Variants of a nanobody against a RelE/ParE family toxin

The target is a type II toxin-antitoxin system RelE/ParE family toxin from Pseudomonadota.

Target sequence: MAEEDLLCILEFIGEDDPDAALALVQMIREKVEGLRVRPRLYRAGRVSGTREMVVHHNYIVVYSIDADVVEILNVKHARQEWP

Starting nanobody, numbered sequentially along the chain: EVQLLESGGGEVQPGGSLRLSCAASGFSIDDAWMSWYRQAPGKQREWVSTIFRDGKTLYAESVKGRFTISRDNAKNTLYLQMSSLRAEDTAVYYCAARKGFSWRLPIGGPPSKEYWGQGTLVTVKP

Here is the predicted structure of the unmutated complex.
């Protein structure tokens, strides 16, 4: 789940560079809220029915659009294997 | 109306301890990302610590191991326990709340909002 993914990333980054961890949180939050306005800006994702938003070099927000709602599914590091 | 009111600041000797409080009204603090920030004279405001809705915490490197963020949901109050205080910790400390952030977003819906307190001064004597 996206919140759990984000918190895991923050613990990982925060041990070495807490300021970078906070900046990433703020950037992800801002980009995610932008999807309220431009939900179809980013390309189709590797999982059918999803889209992927690249954030800050190596992080990807995976989301879907269902009618008039954007659902944020996961936050992944680019080198993290998934699905 | 959302309000955040900090208290507990004051003067302290190096190595001493203080506990800051931030009384919140107009929302439940366990429904928000709650943070402490500080600003020393002539410096940019800097992040200190955050407690997330599930209770997980993150600390700036400069305070890790010395400061503890916590909350009391029954009193709707955020705390910052500061110990091993140093001269560089002298600053006005601010409480901040980010409420309304969601992982399910209605298209065209409103953005989340950030609220700030007025600050409480902490002075660590030379």
């Amino acid at each position: 789940m996206a919140e759990e993914d984000l918190l895991c990333i923050l613990e990982f980054i925060g041990e070495d560079d807490p300021d970078a961890a906070l900046a990433l949180v703020q950037m992800i939050r801002e980009k995610v809220e932008g999807l309220r306005v431009r939900p179809r800006l980013y390309r189709a994702g590797r999982v059918s029915g999803t889209r992927e938003m690249v954030v800050h070099h190596n992080y990807i927000v995976v989301y879907s659009i269902d009618a008039d709602v954007v659902e944020i599914l996961n936050v992944k590091h680019a080198r993290q294997e998934w699905p | 109306e959302v309000q955040l009111l900090e208290s507990g600041g004051g003067e302290v000797q190096p190595g001493g301890s203080l506990r800051l409080s931030c009384a919140a009204s107009g929302f439940s603090i366990d429904d928000a990302w709650m943070s402490w920030y500080r600003q020393a004279p002539g410096k940019q405001r800097e992040w200190v610590s955050t407690i997330f809705r599930d209770g997980k915490t993150l600390y700036a490197e400069s305070v890790k191991g010395r400061f503890t963020i916590s909350r009391d949901n029954a009193k709707n109050t955020l705390y910052l326990q500061m110990s091993s205080l140093r001269a560089e910790d002298t600053a006005v400390y601010y409480c901040a709340a980010r409420k309304g952030f969601s992982w399910r977003l209605p298209i065209g819906g409103p953005p989340s909002k950030e609220y700030w307190g007025q600050g409480t001064l902490v002075t660590v004597k030379p």

All structures and effects on binding described here are computer predictions, not laboratory measurements.

1. Swapping G to E at position 109, in the binder's CDR3, is computed to be favorable, and this mutant becomes the template for further swaps. G109 makes a backbone hydrogen bond to target R36, whereas E109 only grazes it. Binder P110 takes over the bond, and P111 loses its packing on R36. An acid near an arginine may help electrostatically, but no salt bridge appears, so the contacts do not clearly explain the gain.

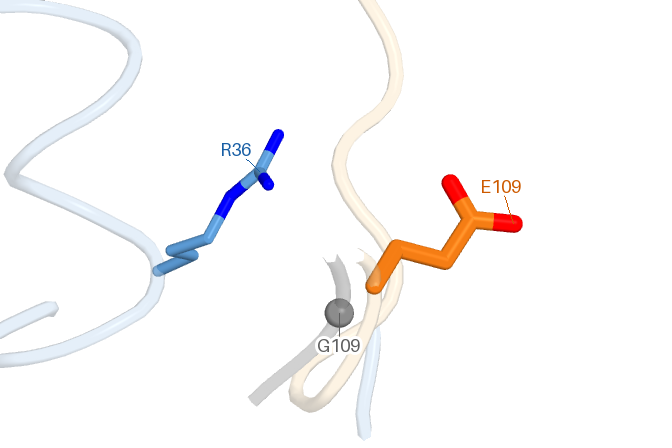
G to E at position 109 beside target R36, with the old side chain gray, the new one orange and target residues blue. Throughout, dashed lines are the polar contacts of just the one model drawn; the text follows the consensus of the predictions, so the two can differ.

2. S to L at position 112, in CDR3, is computed to be strongly unfavorable. The serine hydrogen bonds to target E33 through both side chain and backbone, and the mutant cannot be placed reliably on the toxin. Leucine has no hydroxyl and is probably too bulky for this polar spot.

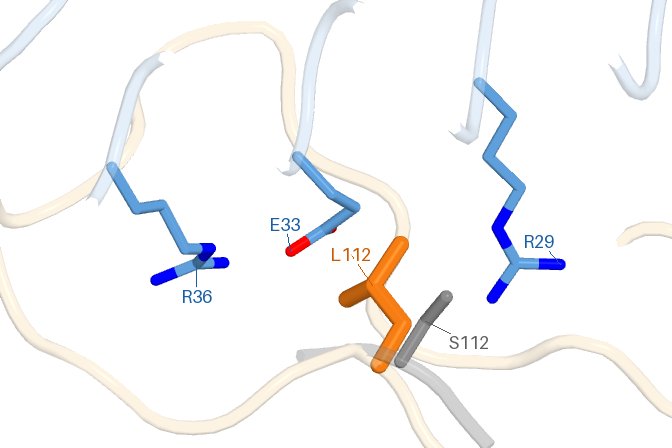
S to L at position 112, with target R29, E33 and R36.

3. This mutant pairs D to G at position 54, in CDR2, with W to F at position 103, in CDR3, and the computed effect is unfavorable. G54 gives up the aspartate's contact with target L7. F103 keeps the backbone bond to target I72 and still touches A2 and E3, but loses the tryptophan's packing on L6, I28 and I72 and its hydrogen bond to E3. Either swap could be responsible.

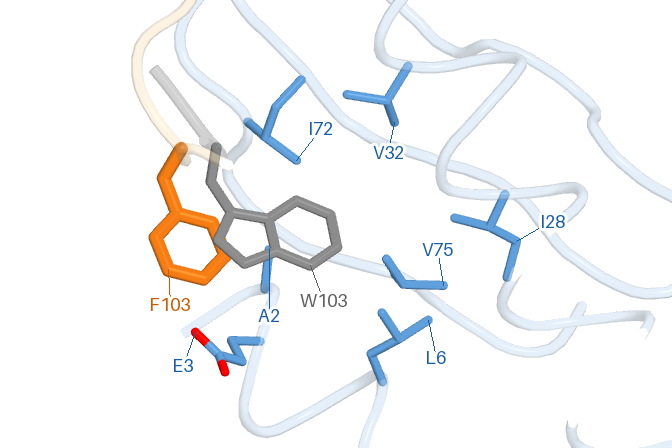
W to F at position 103, among target A2, E3, L6, I28 and I72.

4. Combining W to F at position 103 with I to G at position 107, both in CDR3, is computed to be highly unfavorable. In the template, I107 lies against target D68 and pairs with its backbone; the mutant has no dependable binding mode. Glycine may loosen a loop already short of its tryptophan, though the two effects are not separated.

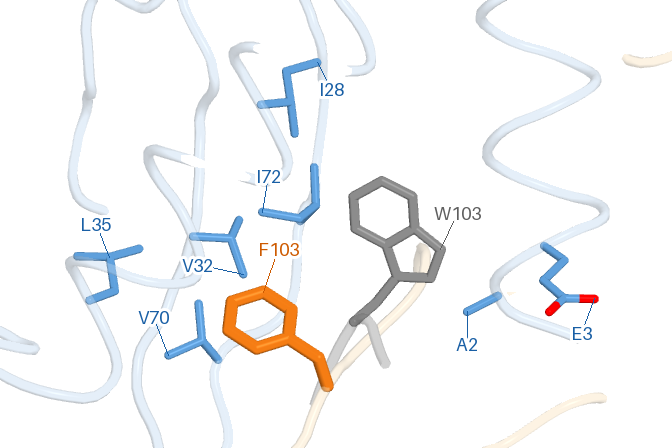
W to F at position 103, with target A2, E3, I28, V32, V70 and I72.

5. F to L at position 52, in CDR2, is computed to be very unfavorable. The phenyl ring rests on target L7 and L10, and without it the model finds no convincing placement. Leucine is hydrophobic too, so the ring's breadth probably matters on this helix face.

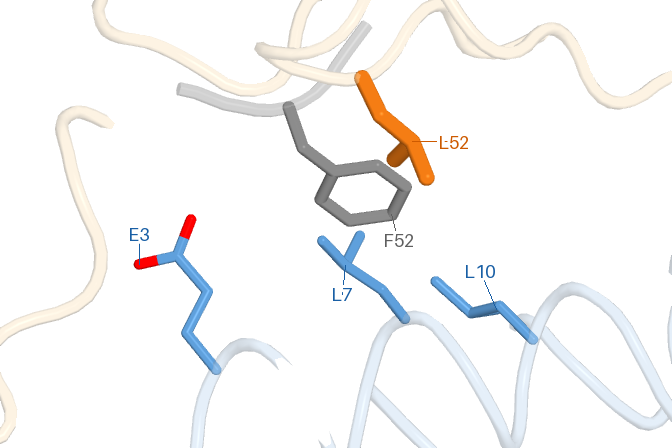
F to L at position 52, near target E3, L7 and L10.

6. For L to A at position 58, also in CDR2, the computed result is strongly unfavorable. L58 only brushes target L10, G14 and A21, yet the mutant's docking becomes uncertain. Such light contacts do not explain so large an effect.

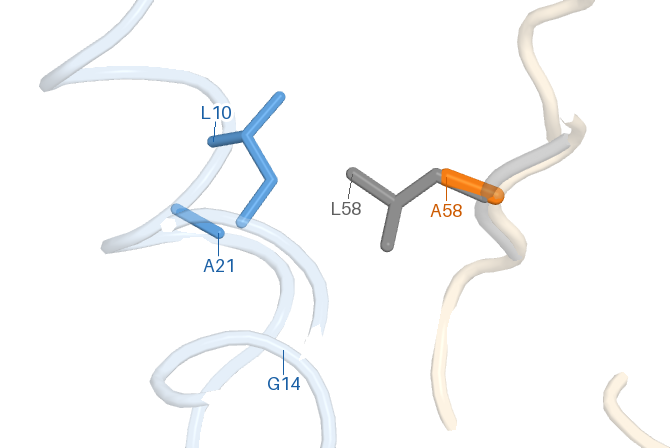
L to A at position 58, overlaid on the template's pose, with target L10, G14 and A21.

7. In CDR1, W to F at position 33 is computed to be sharply unfavorable. The indole touches target L6, V25 and R29, bridging two helices, and the mutant has no well-defined pose. A smaller ring presumably cannot span that gap.

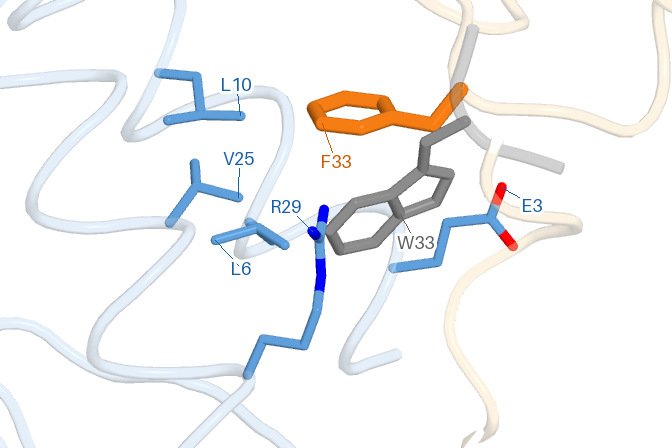
W to F at position 33, facing target L6, V25 and R29.

8. Together, L to V at position 58 and F to L at position 101, in CDR3, are computed to be very unfavorable. The template's F101 lies along target R29, V32 and E33, while L58 makes only glancing contacts. With both side chains trimmed, no reliable complex emerges, and the cost cannot be assigned to either alone.

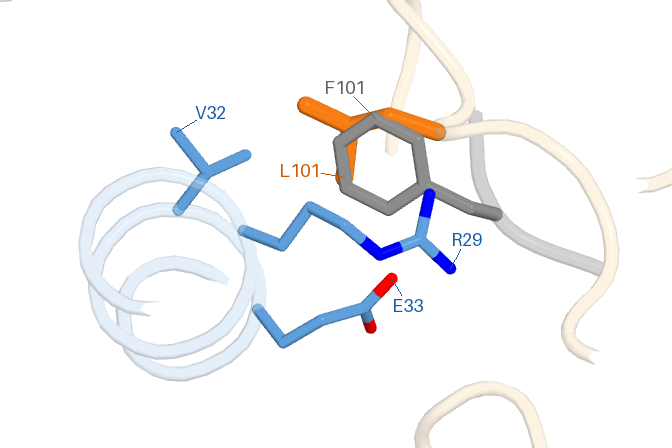
F to L at position 101, with target R29, V32 and E33.

9. F to R at position 101 is computed to be strongly unfavorable. The ring's packing on target R29, V32 and E33 gives way to an uncertain placement. Arginine would probably cover V32 poorly and bring positive charge close to R29.

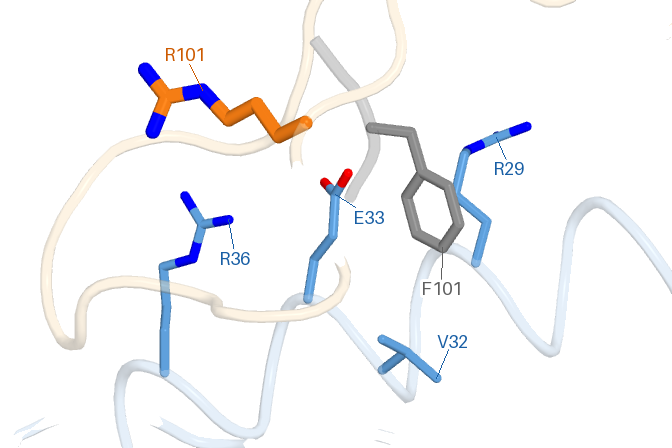
F to R at position 101, overlaid on the template's pose, with target R29, V32, E33 and R36.

10. On its own, F to L at position 101 is computed to be unfavorable. Leucine keeps target R29 and V32 and trades E33 for L6, while binder W103 loses its hydrogen bond to target E3, among other shifts. An aliphatic group seems only a partial substitute for the ring. The penalty is milder than in mutant 8, suggesting that valine at position 58 adds a cost there.

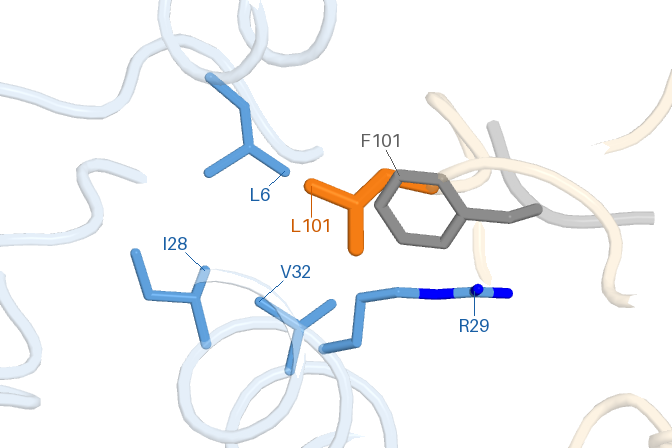
F to L at position 101, with the template overlaid on the mutant's pose, near target L6, I28, R29 and V32.

11. The CDR3 swap of P to Y at position 111 is computed to be highly unfavorable. Proline sits against target E33 in this template, and the mutant cannot be docked with confidence. Tyrosine may crowd the helix, or the loop may need proline's stiffness.

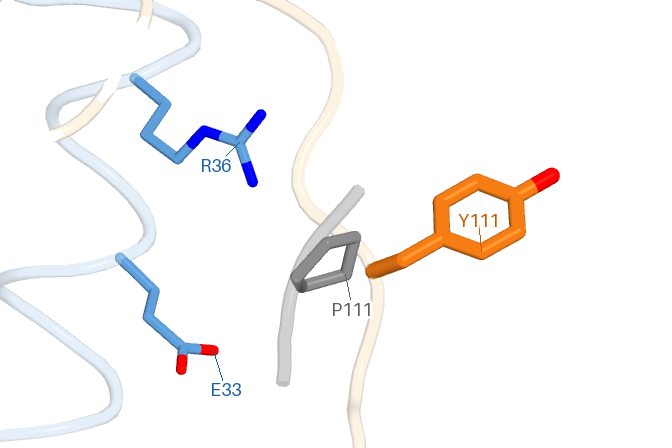
P to Y at position 111, beside target E33 and R36.

12. R to I at position 98, near the start of CDR3, is computed to be favorable, making this mutant the template. R98 packs against target R29, putting like charges together. Isoleucine keeps the packing and presumably relieves the repulsion. Binder S112 gains a hydrogen bond to R29, and binder F52 and W103 reach target V25 and V75 respectively, although the salt bridge from R104 to target E71 is lost.

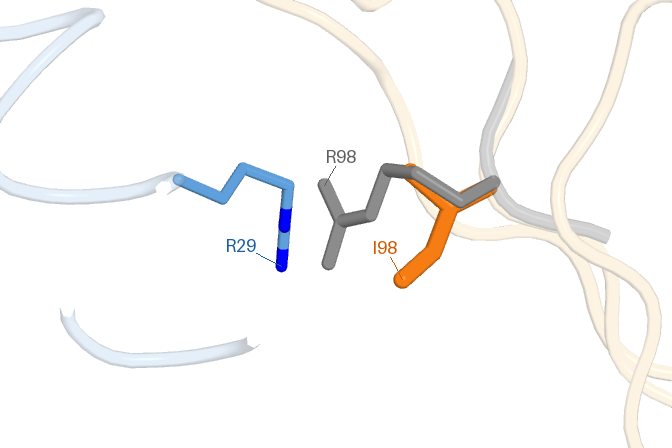
R to I at position 98, next to target R29.

13. On this template, F to R at position 101 is computed to be very unfavorable. This time there is a pose to inspect: R101 keeps only target R29, with like charges close together, and loses V32 and E33. That supports the idea that repulsion and lost packing both count against arginine here.

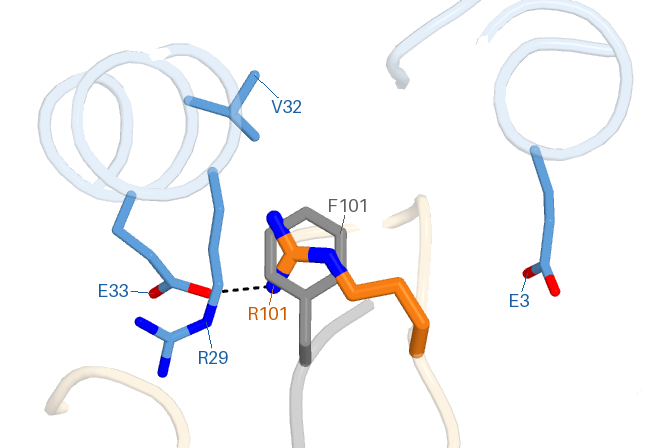
F to R at position 101, with target E3, R29, V32 and E33.

14. This mutant carries K to L at position 56, in CDR2, and E to G at position 109. The pair is computed to be favorable, and both swaps enter the template. K56 touches target L7 and forms a salt bridge with E11; leucine gives up the bridge but packs on L7, L10 and E11. The restored G109 keeps the backbone bond to target R36 that E109 makes in the preceding template. Broader hydrophobic cover is a plausible reason for the gain, but neither swap is tested alone here.

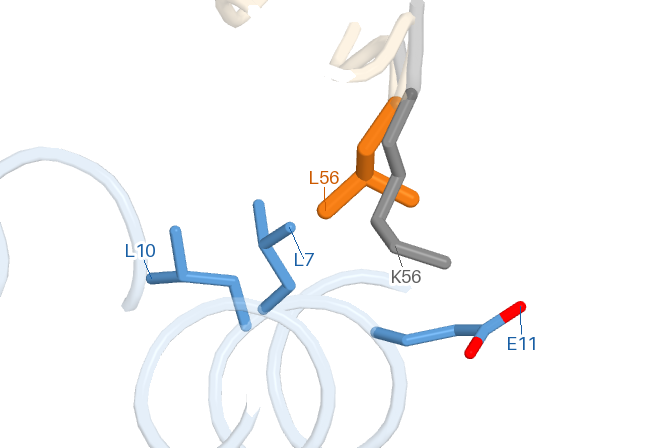
K to L at position 56, against target L7, L10 and E11.

15. R to Y at position 104, in CDR3, is computed to be neutral, so the template keeps arginine. Both residues lie across target V69 and E71 on a strand. Tyrosine forfeits the salt bridge to E71, present again in this template, which suggests that packing can suffice here.

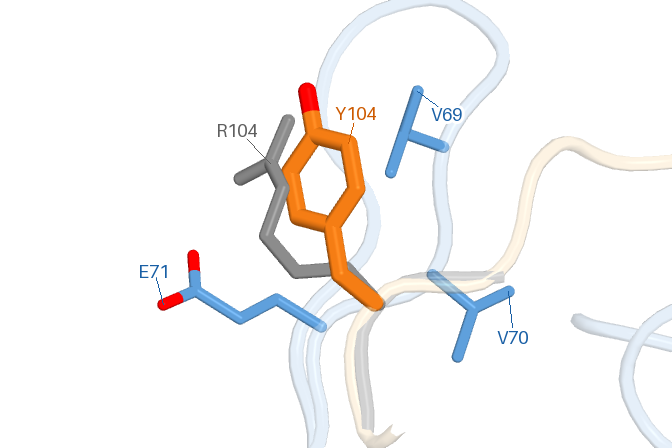
R to Y at position 104, over target V69, V70 and E71.

16. W to L at position 103 is computed to be strongly unfavorable. Leucine retains target A2, E3 and I72, including the backbone bond to I72, but loses L6, I28, V75 and the hydrogen bond to E3. This single swap points to the indole itself, which seems to fill a pocket between helices and strand.

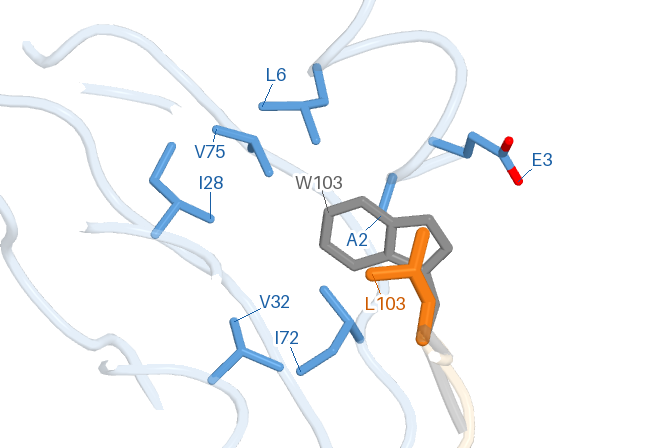
W to L at position 103, among target A2, E3, L6, I28, I72 and V75.

17. With F to L at position 52 and F to W at position 101, the computed outcome is very unfavorable. F52 covers target L7, L10 and V25, whereas L52 scarcely reaches L10. W101 keeps the phenylalanine's partners, but binder W103 loses target I28 and V75. Mutant 5 suggests that the leucine could account for the drop, leaving the effect of W101 unresolved.

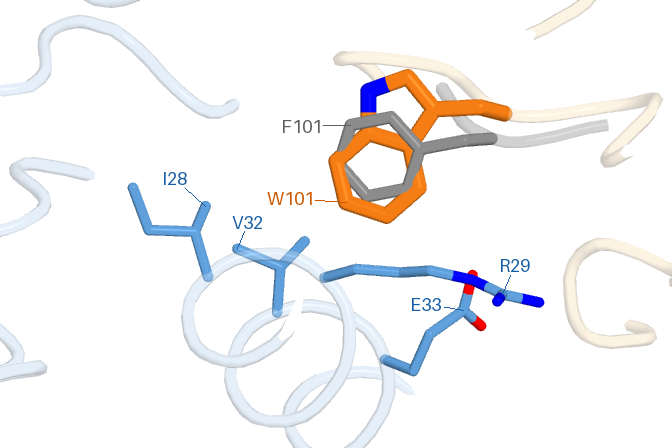
F to W at position 101, with target I28, R29, V32 and E33.

18. L to M at position 56 is computed to make little difference, and leucine stays. Methionine touches the same target residues, L7, L10 and E11, so either hydrophobic chain appears to suit this patch.

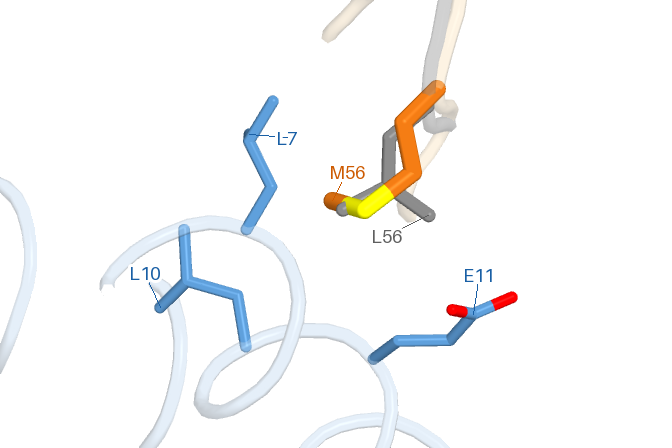
L to M at position 56, against target L7, L10 and E11.

The best design overall is mutant 14, which has a confidently modelled interface and is computed to be far more favorable than the start. With position 109 back at glycine, its net swaps are K to L at position 56 and R to I at position 98.

Final sequence: EVQLLESGGGEVQPGGSLRLSCAASGFSIDDAWMSWYRQAPGKQREWVSTIFRDGLTLYAESVKGRFTISRDNAKNTLYLQMSSLRAEDTAVYYCAAIKGFSWRLPIGGPPSKEYWGQGTLVTVKP

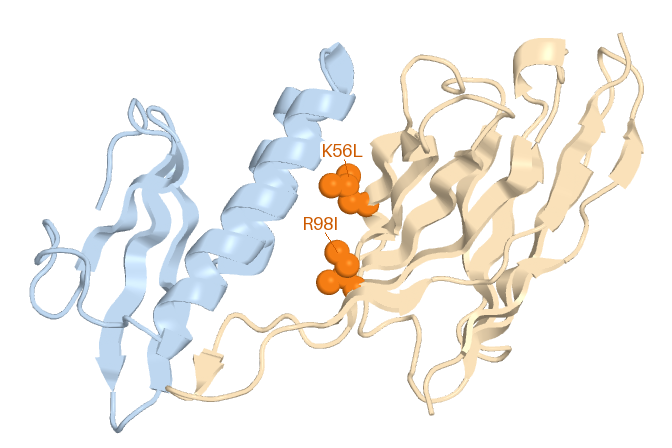
The whole final complex, with the target pale blue, the binder pale orange and the changed side chains, L56 and I98, as orange spheres.

Against this toxin, the predictions favor a binder with an aromatic core: W33 across two helices, F52 on target L7, L10 and V25, F101 along R29, V32 and E33, and W103 in the pocket lined by L6, I28, I72 and V75. Around that core, they favor a nonpolar residue at position 98, leucine or methionine at 56, and leucine at 58 despite its light contacts. Position 104 accepts arginine or tyrosine.

The favored designs also keep backbone bonds from binder W103, L105 and I107 to target I72, V70 and D68, along with proline at 111 and a small hydrogen-bonding serine at 112. The predictions argue against shrinking the aromatics, adding bulk at 111 or 112, and placing a positive charge beside target R29.